The target was a Bacillales acetyltransferase, a ribosomal protein N-acetylase.

Target sequence: MMITIEKLSIQDAASLFQFEVRNRAFFEKSVPSRGDAYYQYDHFLRGLQALLDEQAQGISFFGLIKNSQGDILGRINLVDIEKDEGIGHLGYRVGEDTAGKGVASQALKVFLEGHVPHLNVRMICAKTTPDNISSQKVLLKNGFEHYDMESETPDDFLHYRLCVV

Starting nanobody (VHH), numbered sequentially along the chain: QLQLVESGGGLVQPGGSLRLSCAASGFTFSKSDMAWVRQPHGKGLEYIATIKVRRGTIWYSDSVKGRFTISRDNAKNTLYLQMNSLKPEDTAMYYCAKTEDIYYDYPLLLYKGQGTQVTVSS

Structure prediction before any mutation:
Amino acid sequence: MMITIEKLSIQDAASLFQFEVRNRAFFEKSVPSRGDAYYQYDHFLRGLQALLDEQAQGISFFGLIKNSQGDILGRINLVDIEKDEGIGHLGYRVGEDTAGKGVASQALKVFLEGHVPHLNVRMICAKTTPDNISSQKVLLKNGFEHYDMESETPDDFLHYRLCVV
Amino acid sequence: QLQLVESGGGLVQPGGSLRLSCAASGFTFSKSDMAWVRQPHGKGLEYIATIKVRRGTIWYSDSVKGRFTISRDNAKNTLYLQMNSLKPEDTAMYYCAKTEDIYYDYPLLLYKGQGTQVTVSS
């Protein structure tokens, strides 16, 4: 499947809203709801503007995973970018119809090759849970390495990093 | 053993205020992202406010922005929610939550407490 990563823009509002509505039940199996108000288009637009403001400040990149027809398949983000240290934090997810098809791994590869070089980061951090084998494989396949954080009670995450310089 | 114990809920009239507290133990509170989530009767959980360790970034849902304030005291291992200008639609069970933002703007809930009931009615 041919995919692209496109930086979030206001022109994506309607298609992203439809993606979020379509996948709401799927995502809410693992995370609490953003609330019913988020799923009203005018409230959604205010939330979207907040993301665009973060991008304008240079502290986040919000990516849309799209197929060749321009349909949104998922999201891939680099957030909390520390300008002084060059560290950013990776998060991604794909819609229900796209899950389990290798799209997340392909999207991460495209993101790392096409966008990350322009984001002034030297290191990307990510984390996932021990029971999320699929996410662990996506990270490892794309060159992330697991590392041990100092033991604390309890930490349910595996931590990964990628040096990009 | 990880524990989150909420307190400060109760019955209040519309326009009133409450301050919720959450005592945390069994993990390194100062290094953990935290949130308040609520569950209106017969509905699912929803995030109302989050606070990250990194940069101290705070997020509020549109339904509470401007009325509620999340804060933390790392020396006391305590999370707070100041709730002002309360409305009947704020009636819910309120939970303190330990979170991790692996997706950004949609944090994963790792653990929540037993909750404290907030009822807003005349």
């Amino acid at each position: 499947m041919m995919i692209t990563i496109e930086k979030l823009s206001i022109q994506d509002a309607a298609s992203l809203f439809q993606f979020e509505v379509r996948n709401r039940a799927f995502f809410e199996k693992s995370v609490p709801s953003r609330g019913d108000a988020y799923y009203q288009y005018d409230h959604f637009l205010r939330g979207l503007q907040a993301l665009l403001d973060e991008q304008a400040q240079g502290i986040s990149f919000f990516g849309l995973i799209k197929n060749s027809q321009g349909d949104i398949l998922g999201r891939i983000n680099l957030v909390d970018i520390e300008k002084d240290e060059g560290i950013g934090h990776l998060g991604y997810r794909v819609g229900e119809d796209t899950a389990g098809k290798g799209v997340a791994s392909q999207a991460l590869k495209v993101f790392l090759e096409g966008h990350v070089p322009h984001l002034n980061v030297r290191m990307i951090c990510a984390k996932t849970t021990p029971d999320n084998i699929s996410s662990q494989k996506v990270l490892l396949k794309n060159g992330f390495e697991h590392y041990d954080m100092e033991s604390e009670t309890p930490d349910d995450f595996l931590h990964y990093r990628l040096c990009v310089v | 053993q990880l524990q989150l114990v909420e307190s400060g809920g109760g019955l209040v009239q519309p326009g009133g205020s409450l301050r919720l507290s959450c005592a945390a133990s069994g993990f390194t509170f100062s290094k953990s992202d935290m949130a308040w989530v609520r569950q209106p009767h017969g509905k699912g959980l929803e995030y109302i406010a989050t606070i990250k360790v990194r940069r101290g970034t705070i997020w509020y849902s549109d339904s509470v922005k401007g009325r509620f304030t999340i804060s933390r005291d790392n020396a006391k291992n305590t999370l707070y929610l100041q709730m002002n200008s309360l409305k009947p639609e704020d009636t819910a069970m309120y939970y303190c939550a330990k979170t991790e933002d692996i997706y950004y703007d949609y944090p994963l809930l790792l653990y929540k407490g037993q909750g404290t009931q907030v009822t807003v009615s005349s």

Every structure here was a computed model, and every binding outcome a prediction from such models rather than a measurement.

## Mutant 1: Y106P

In the starting nanobody, Y106 lay against target residues F27, V31, R34 and R93. With proline in its place, the mutant was predicted to bind better, and it became the best design so far.

P106 kept only the contacts with V31 and R34, but nearby the binder's Y103 settled against target V79 and H89. The binder also lost the salt bridge from R55 to target D80 and the packing of I102 against target K127, while its D101 came close to the like-charged D80. Proline restricts the backbone, so a more suitable loop shape may have outweighed these costs.

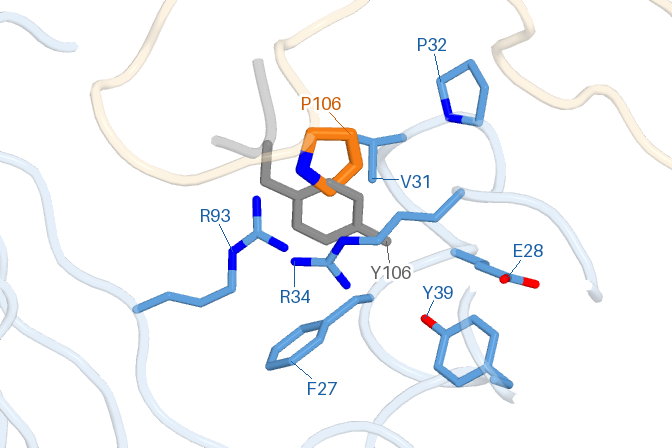
Y106P near target F27, V31, R34 and R93, with the old side chain in gray, the new one in orange and target residues in blue. Here and below, any dashes link polar atoms that lie close in one sampled model; the text follows the consensus of the predictions, so the two can differ.

## Mutant 2: P106D

The new proline, resting on target V31 and R34, was changed to aspartate. Predicted affinity decreased, and proline stayed.

D106 kept both contacts and added salt bridges to target R34 and R93, and the binder's R55 regained its bridge to target D80. The contacts alone therefore did not explain the loss. Perhaps the ion pairs could not repay the cost of desolvating a carboxylate and freeing the backbone.

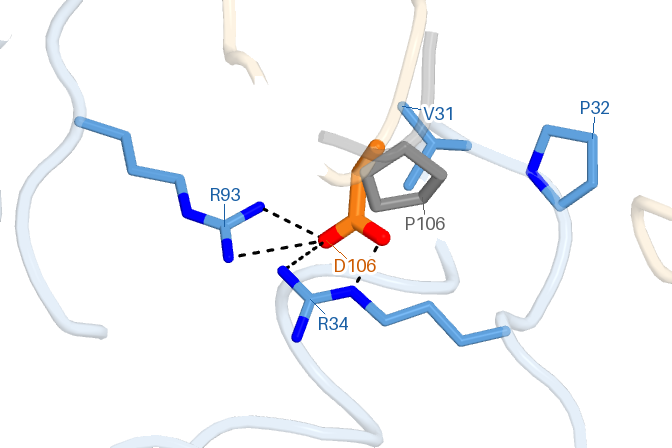
P106D with target V31, P32, R34 and R93.

## Mutant 3: P107D

Aspartate next replaced the neighboring proline, P107, which only grazed target V31. This mutant was a far poorer predicted binder and was dropped.

It could not be placed reliably on the target, so there were no new contacts to interpret. Since P107 touched so little, its contribution was probably to the shape of the loop.

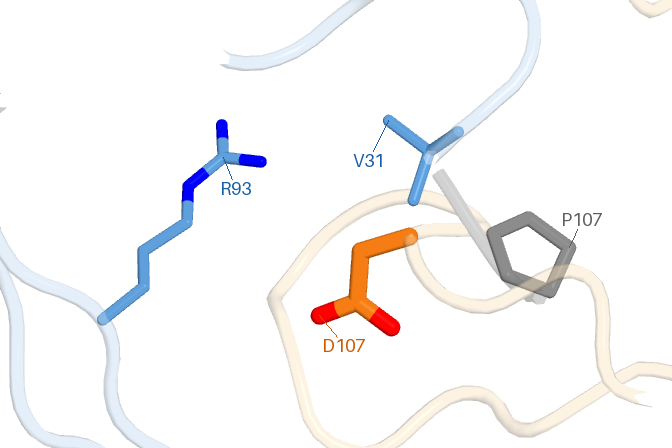
P107D alongside target V31 and R93.

## Mutant 4: R55M and P107W

Two substitutions came together: methionine for R55, which hydrogen-bonded to the backbone of target I81, and tryptophan for P107, at the edge of target V31. The result was a large predicted loss, and neither was kept.

M55 lay against target D80, while W107 merely brushed S30 and R34. The nanobody shifted, losing the hydrogen bond from its T28 to target T153 and the packing of Y103 against target V79 and H89. A distorted loop was a plausible cause, although the two substitutions could not be judged separately.

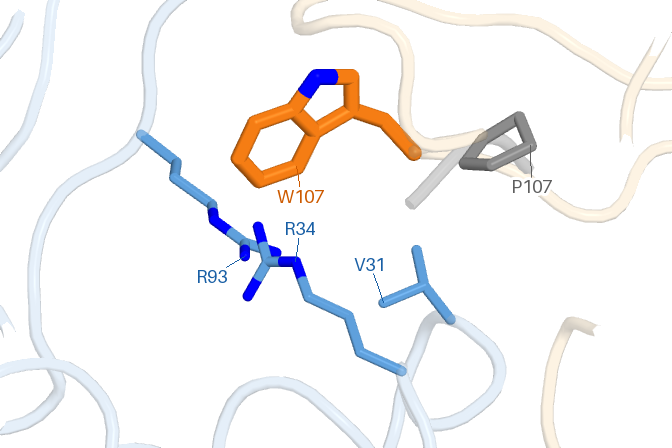
P107W with target V31, R34 and R93.

## Mutant 5: P107Y

P107, with its glancing contact to target V31, was changed to tyrosine alone. The mutant was predicted to bind far worse and was set aside.

No trustworthy binding arrangement emerged. An acidic residue and two aromatics had now all appeared here in much poorer predicted binders, suggesting that proline's backbone constraint mattered more than anything another side chain offered.

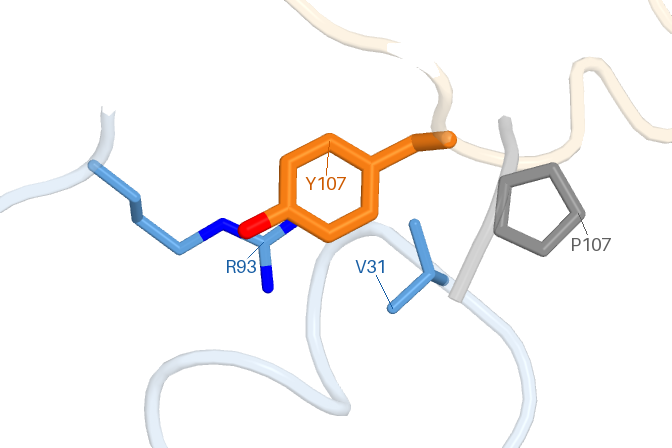
P107Y, laid onto the earlier design's pose, near target V31 and R93.

## Mutant 6: P106M and L108E

Methionine replaced P106, which sat on target V31 and R34, and glutamate replaced L108, which leaned on target F157. Predicted affinity decreased sharply, leaving the best design so far unchanged.

M106 reached target F27, V31 and R93, much as the original tyrosine had. E108 left F157 and only skimmed V31, and the binder's Y103 again came away from target V79 and H89. Losing either the proline's rigidity or the leucine's hydrophobic contact could have been responsible.

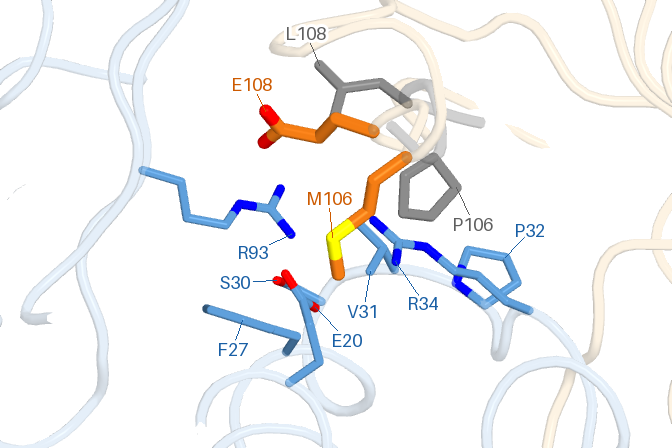
P106M and L108E among target F27, S30, V31, R34 and R93.

## Mutant 7: R55I

R55, the hydrogen-bond donor to the backbone of target I81, became isoleucine. The substitution was predicted to be deleterious and was not carried forward.

I55 rested against target D80, but its side chain could not replace the hydrogen bond. The binder's Y103 also traded target V79, H89 and L90 for Y92. A long, positive side chain probably suited this acidic spot better than a hydrocarbon did.

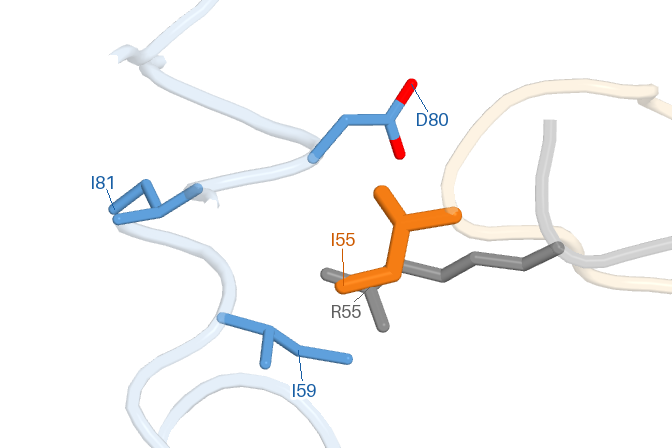
R55I beside target I59, D80 and I81.

## Mutant 8: Y104R

In the best design so far, Y104 hydrogen-bonded to target E20 and lay against R75 and R93. Arginine in its place gave a poorer predicted binder, so tyrosine remained.

R104 occupied a different patch, forming salt bridges with target E54 and D80 and touching F62 and V79. Meanwhile the binder's Y103 lost V79 and H89. The target's arginines may have steered the new positive charge away, into a position where it competed with Y103.

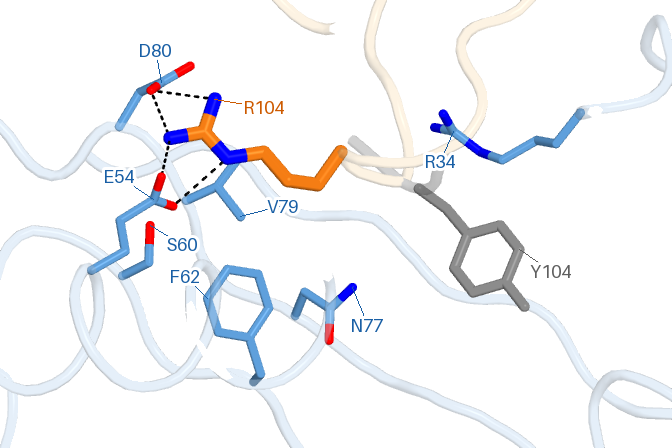
Y104R with target E54, F62, V79 and D80.

## Mutant 9: R55H and Y104D

This mutant combined histidine for R55, the partner of the target's I81 backbone, with aspartate for Y104, which contacted target E20, R75 and R93. It was predicted to bind worse, and both substitutions were discarded.

D104 formed a salt bridge with R93 but lacked the tyrosine's other contacts. H55 found no lasting partner, and the binder's T28 lost its hydrogen bond to target T153. The new ion pair apparently did not cover these losses, though neither substitution could be singled out.

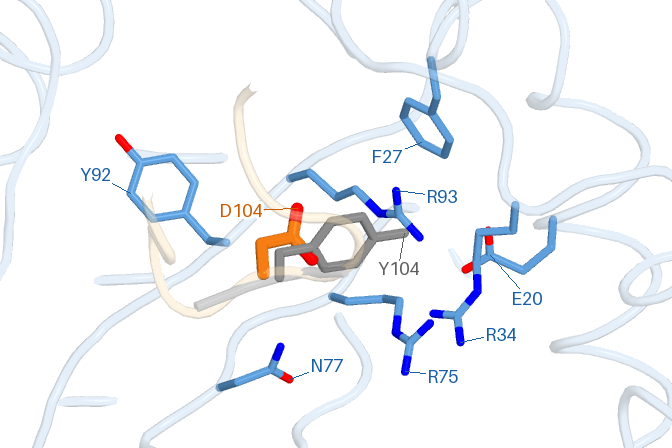
Y104D near target E20, R34, R75 and R93.

## Mutant 10: L110W

L110, another leucine in contact with target F157, was enlarged to tryptophan. This was predicted to be strongly deleterious, and leucine was retained.

W110 still touched F157 and extended to target T129 and D156, but the nanobody moved and its Y103 lost target V79 and H89. The indole was probably too bulky to fit without disturbing the rest of the interface.

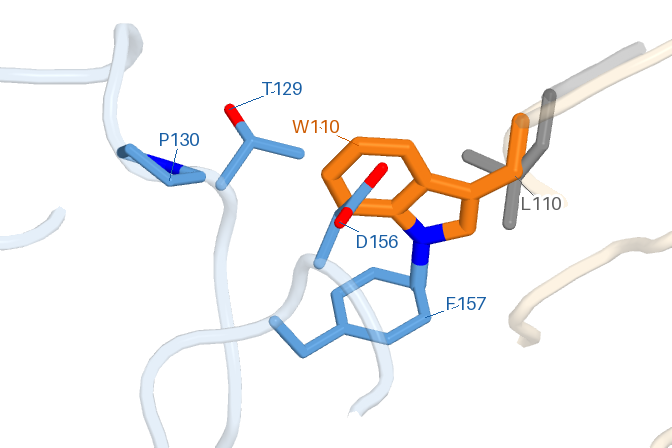
L110W with target T129, P130, D156 and F157.

## Mutant 11: Y104T and Y111F

Threonine replaced Y104, which engaged target E20, R75 and R93, and phenylalanine replaced Y111, which had no consistent contact with the target. Together they produced a large predicted gain. Both were carried forward with Y106P as the best design so far.

T104 gave up the tyrosine's partners and nestled against target G91 and Y92, with no contacts lost elsewhere. F111 stayed off the interface. A small, uncharged residue at 104 may have let the loop fit closely against this target strand while leaving Y103 undisturbed. However, removing the hydroxyl at 111 could have helped within the nanobody, and neither substitution was tested alone.

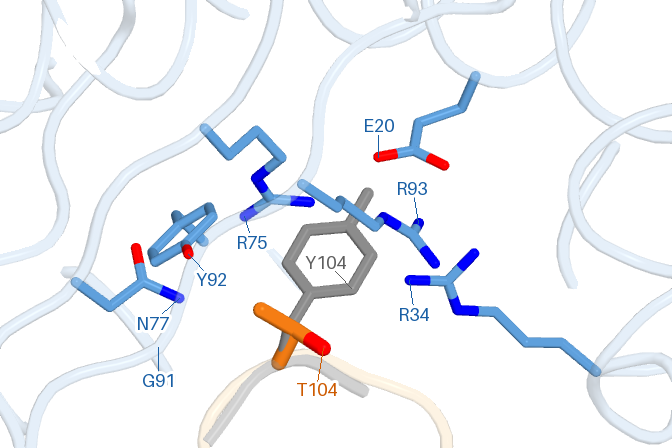
Y104T among target E20, R75, G91, Y92 and R93.

## Mutant 12: L109F

L109, which rested on target P32, was exchanged for phenylalanine. Against the new best design so far, predicted affinity decreased steeply, and the substitution was dropped.

F109 still met P32, but the nanobody sat differently. Its D101 lost a backbone hydrogen bond to target K127, and Y103 parted from target L90 and K127. Aromatic rings often stack well on proline, but the binder's V37, L45 and Y47 already surrounded P32, probably leaving little room.

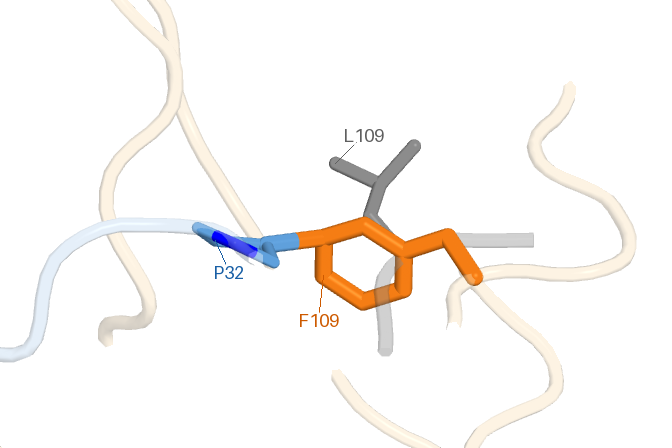
L109F next to target P32.

## Mutant 13: P106M

P106, still against target V31 and R34, was now changed to methionine on its own. The mutant was a much poorer predicted binder, so proline stayed.

M106 held only R34. The adjacent D105 exchanged its backbone hydrogen bonds to target R34 and R93 for salt bridges with the same residues. As with P106D, extra ion pairs accompanied a predicted loss, supporting the inference that proline held this stretch of backbone in a favorable shape.

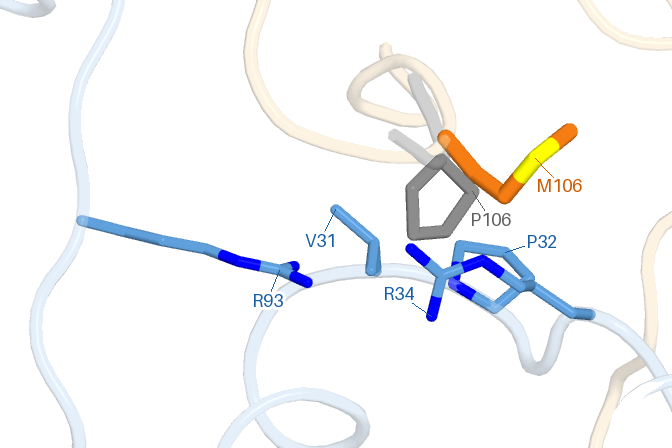
P106M with target V31, P32, R34 and R93.

## Mutant 14: I102Q

I102 made only marginal contact with target L90, G91 and F157. Substituting glutamine brought a predicted loss, and isoleucine was kept.

Q102 still brushed L90 and G91 but no longer F157. So small a change in contacts explained little, although a branched hydrophobic residue may have supported the loop better than a flexible polar one.

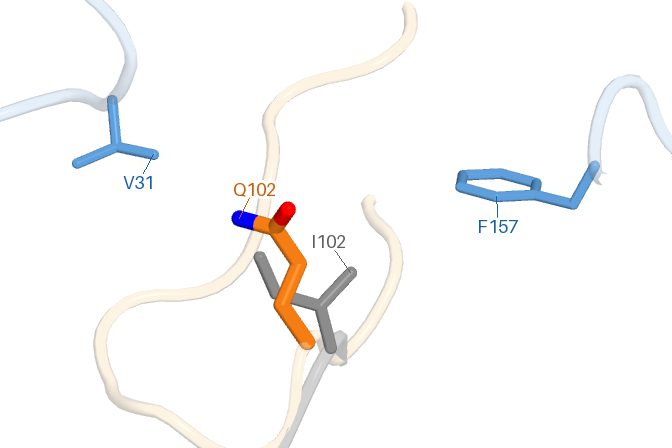
I102Q near target V31 and F157.

## Mutant 15: L108D

Aspartate replaced L108, which lay against the ring of target F157. The mutant was predicted to bind far worse and was not retained.

D108 left F157 and scarcely reached target V31. The nanobody shifted, losing both the E100 salt bridge and the D101 backbone hydrogen bond to target K127, along with the contact between Y103 and target V79. Glutamate at 108 had also abandoned F157, so this position probably needed a nonpolar side chain.

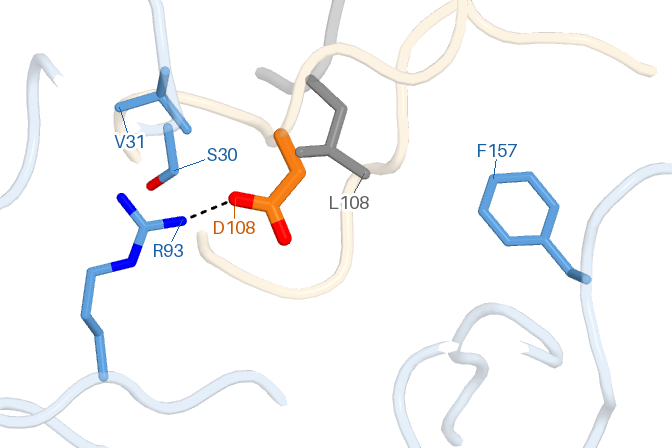
L108D with target S30, V31, R93 and F157.

## The resulting design and what the target favored

The best design overall was mutant 11, carrying Y106P, Y104T and Y111F. It was predicted to bind far better than the starting nanobody, and its interface was modeled with confidence.

Final sequence: QLQLVESGGGLVQPGGSLRLSCAASGFTFSKSDMAWVRQPHGKGLEYIATIKVRRGTIWYSDSVKGRFTISRDNAKNTLYLQMNSLKPEDTAMYYCAKTEDIYTDPPLLLFKGQGTQVTVSS

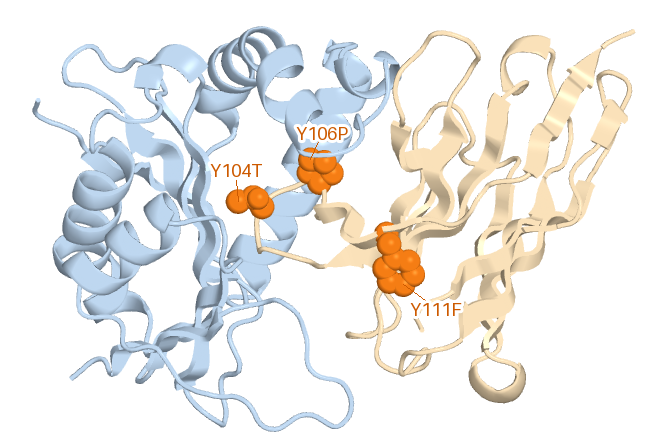
The whole final complex, with the target in pale blue, the binder in pale orange and the Y106P, Y104T and Y111F side chains as orange spheres.

The predictions favored a nanobody whose loop from 100 to 110 was constrained and closely fitted. That meant prolines at 106 and 107, and leucine-sized hydrophobic residues at 108 and 110 against target F157 and at 109 against target P32. Isoleucine was preferred to glutamine at 102, and a small, neutral threonine did well at 104, at least alongside F111. The aromatic Y103 lay against target V79, H89, L90 and K127, and many poorer predicted binders lost part of that packing.

Polar contacts also held the loop, with E100 and D101 engaging target K127, and D105 making backbone hydrogen bonds to target R34 and R93. Outside it, arginine was favored at 55, although it had no steady contact in the final model. The binder's V37 and L45 to Y47 gripped the target's P32 to G35 segment, while T28, R54 and D62 met target T153, D80 and H43/R46, respectively. Those framework and outer contacts were never varied, so their preferences remained untested.

The predictions argued against replacing either proline, putting an acid at 108, or enlarging 109 or 110 to an aromatic. They also disfavored the mutants with charges at 104 or 106, even though salt bridges formed. On this target, preserving the loop's shape and packing appeared to matter more than adding contacts.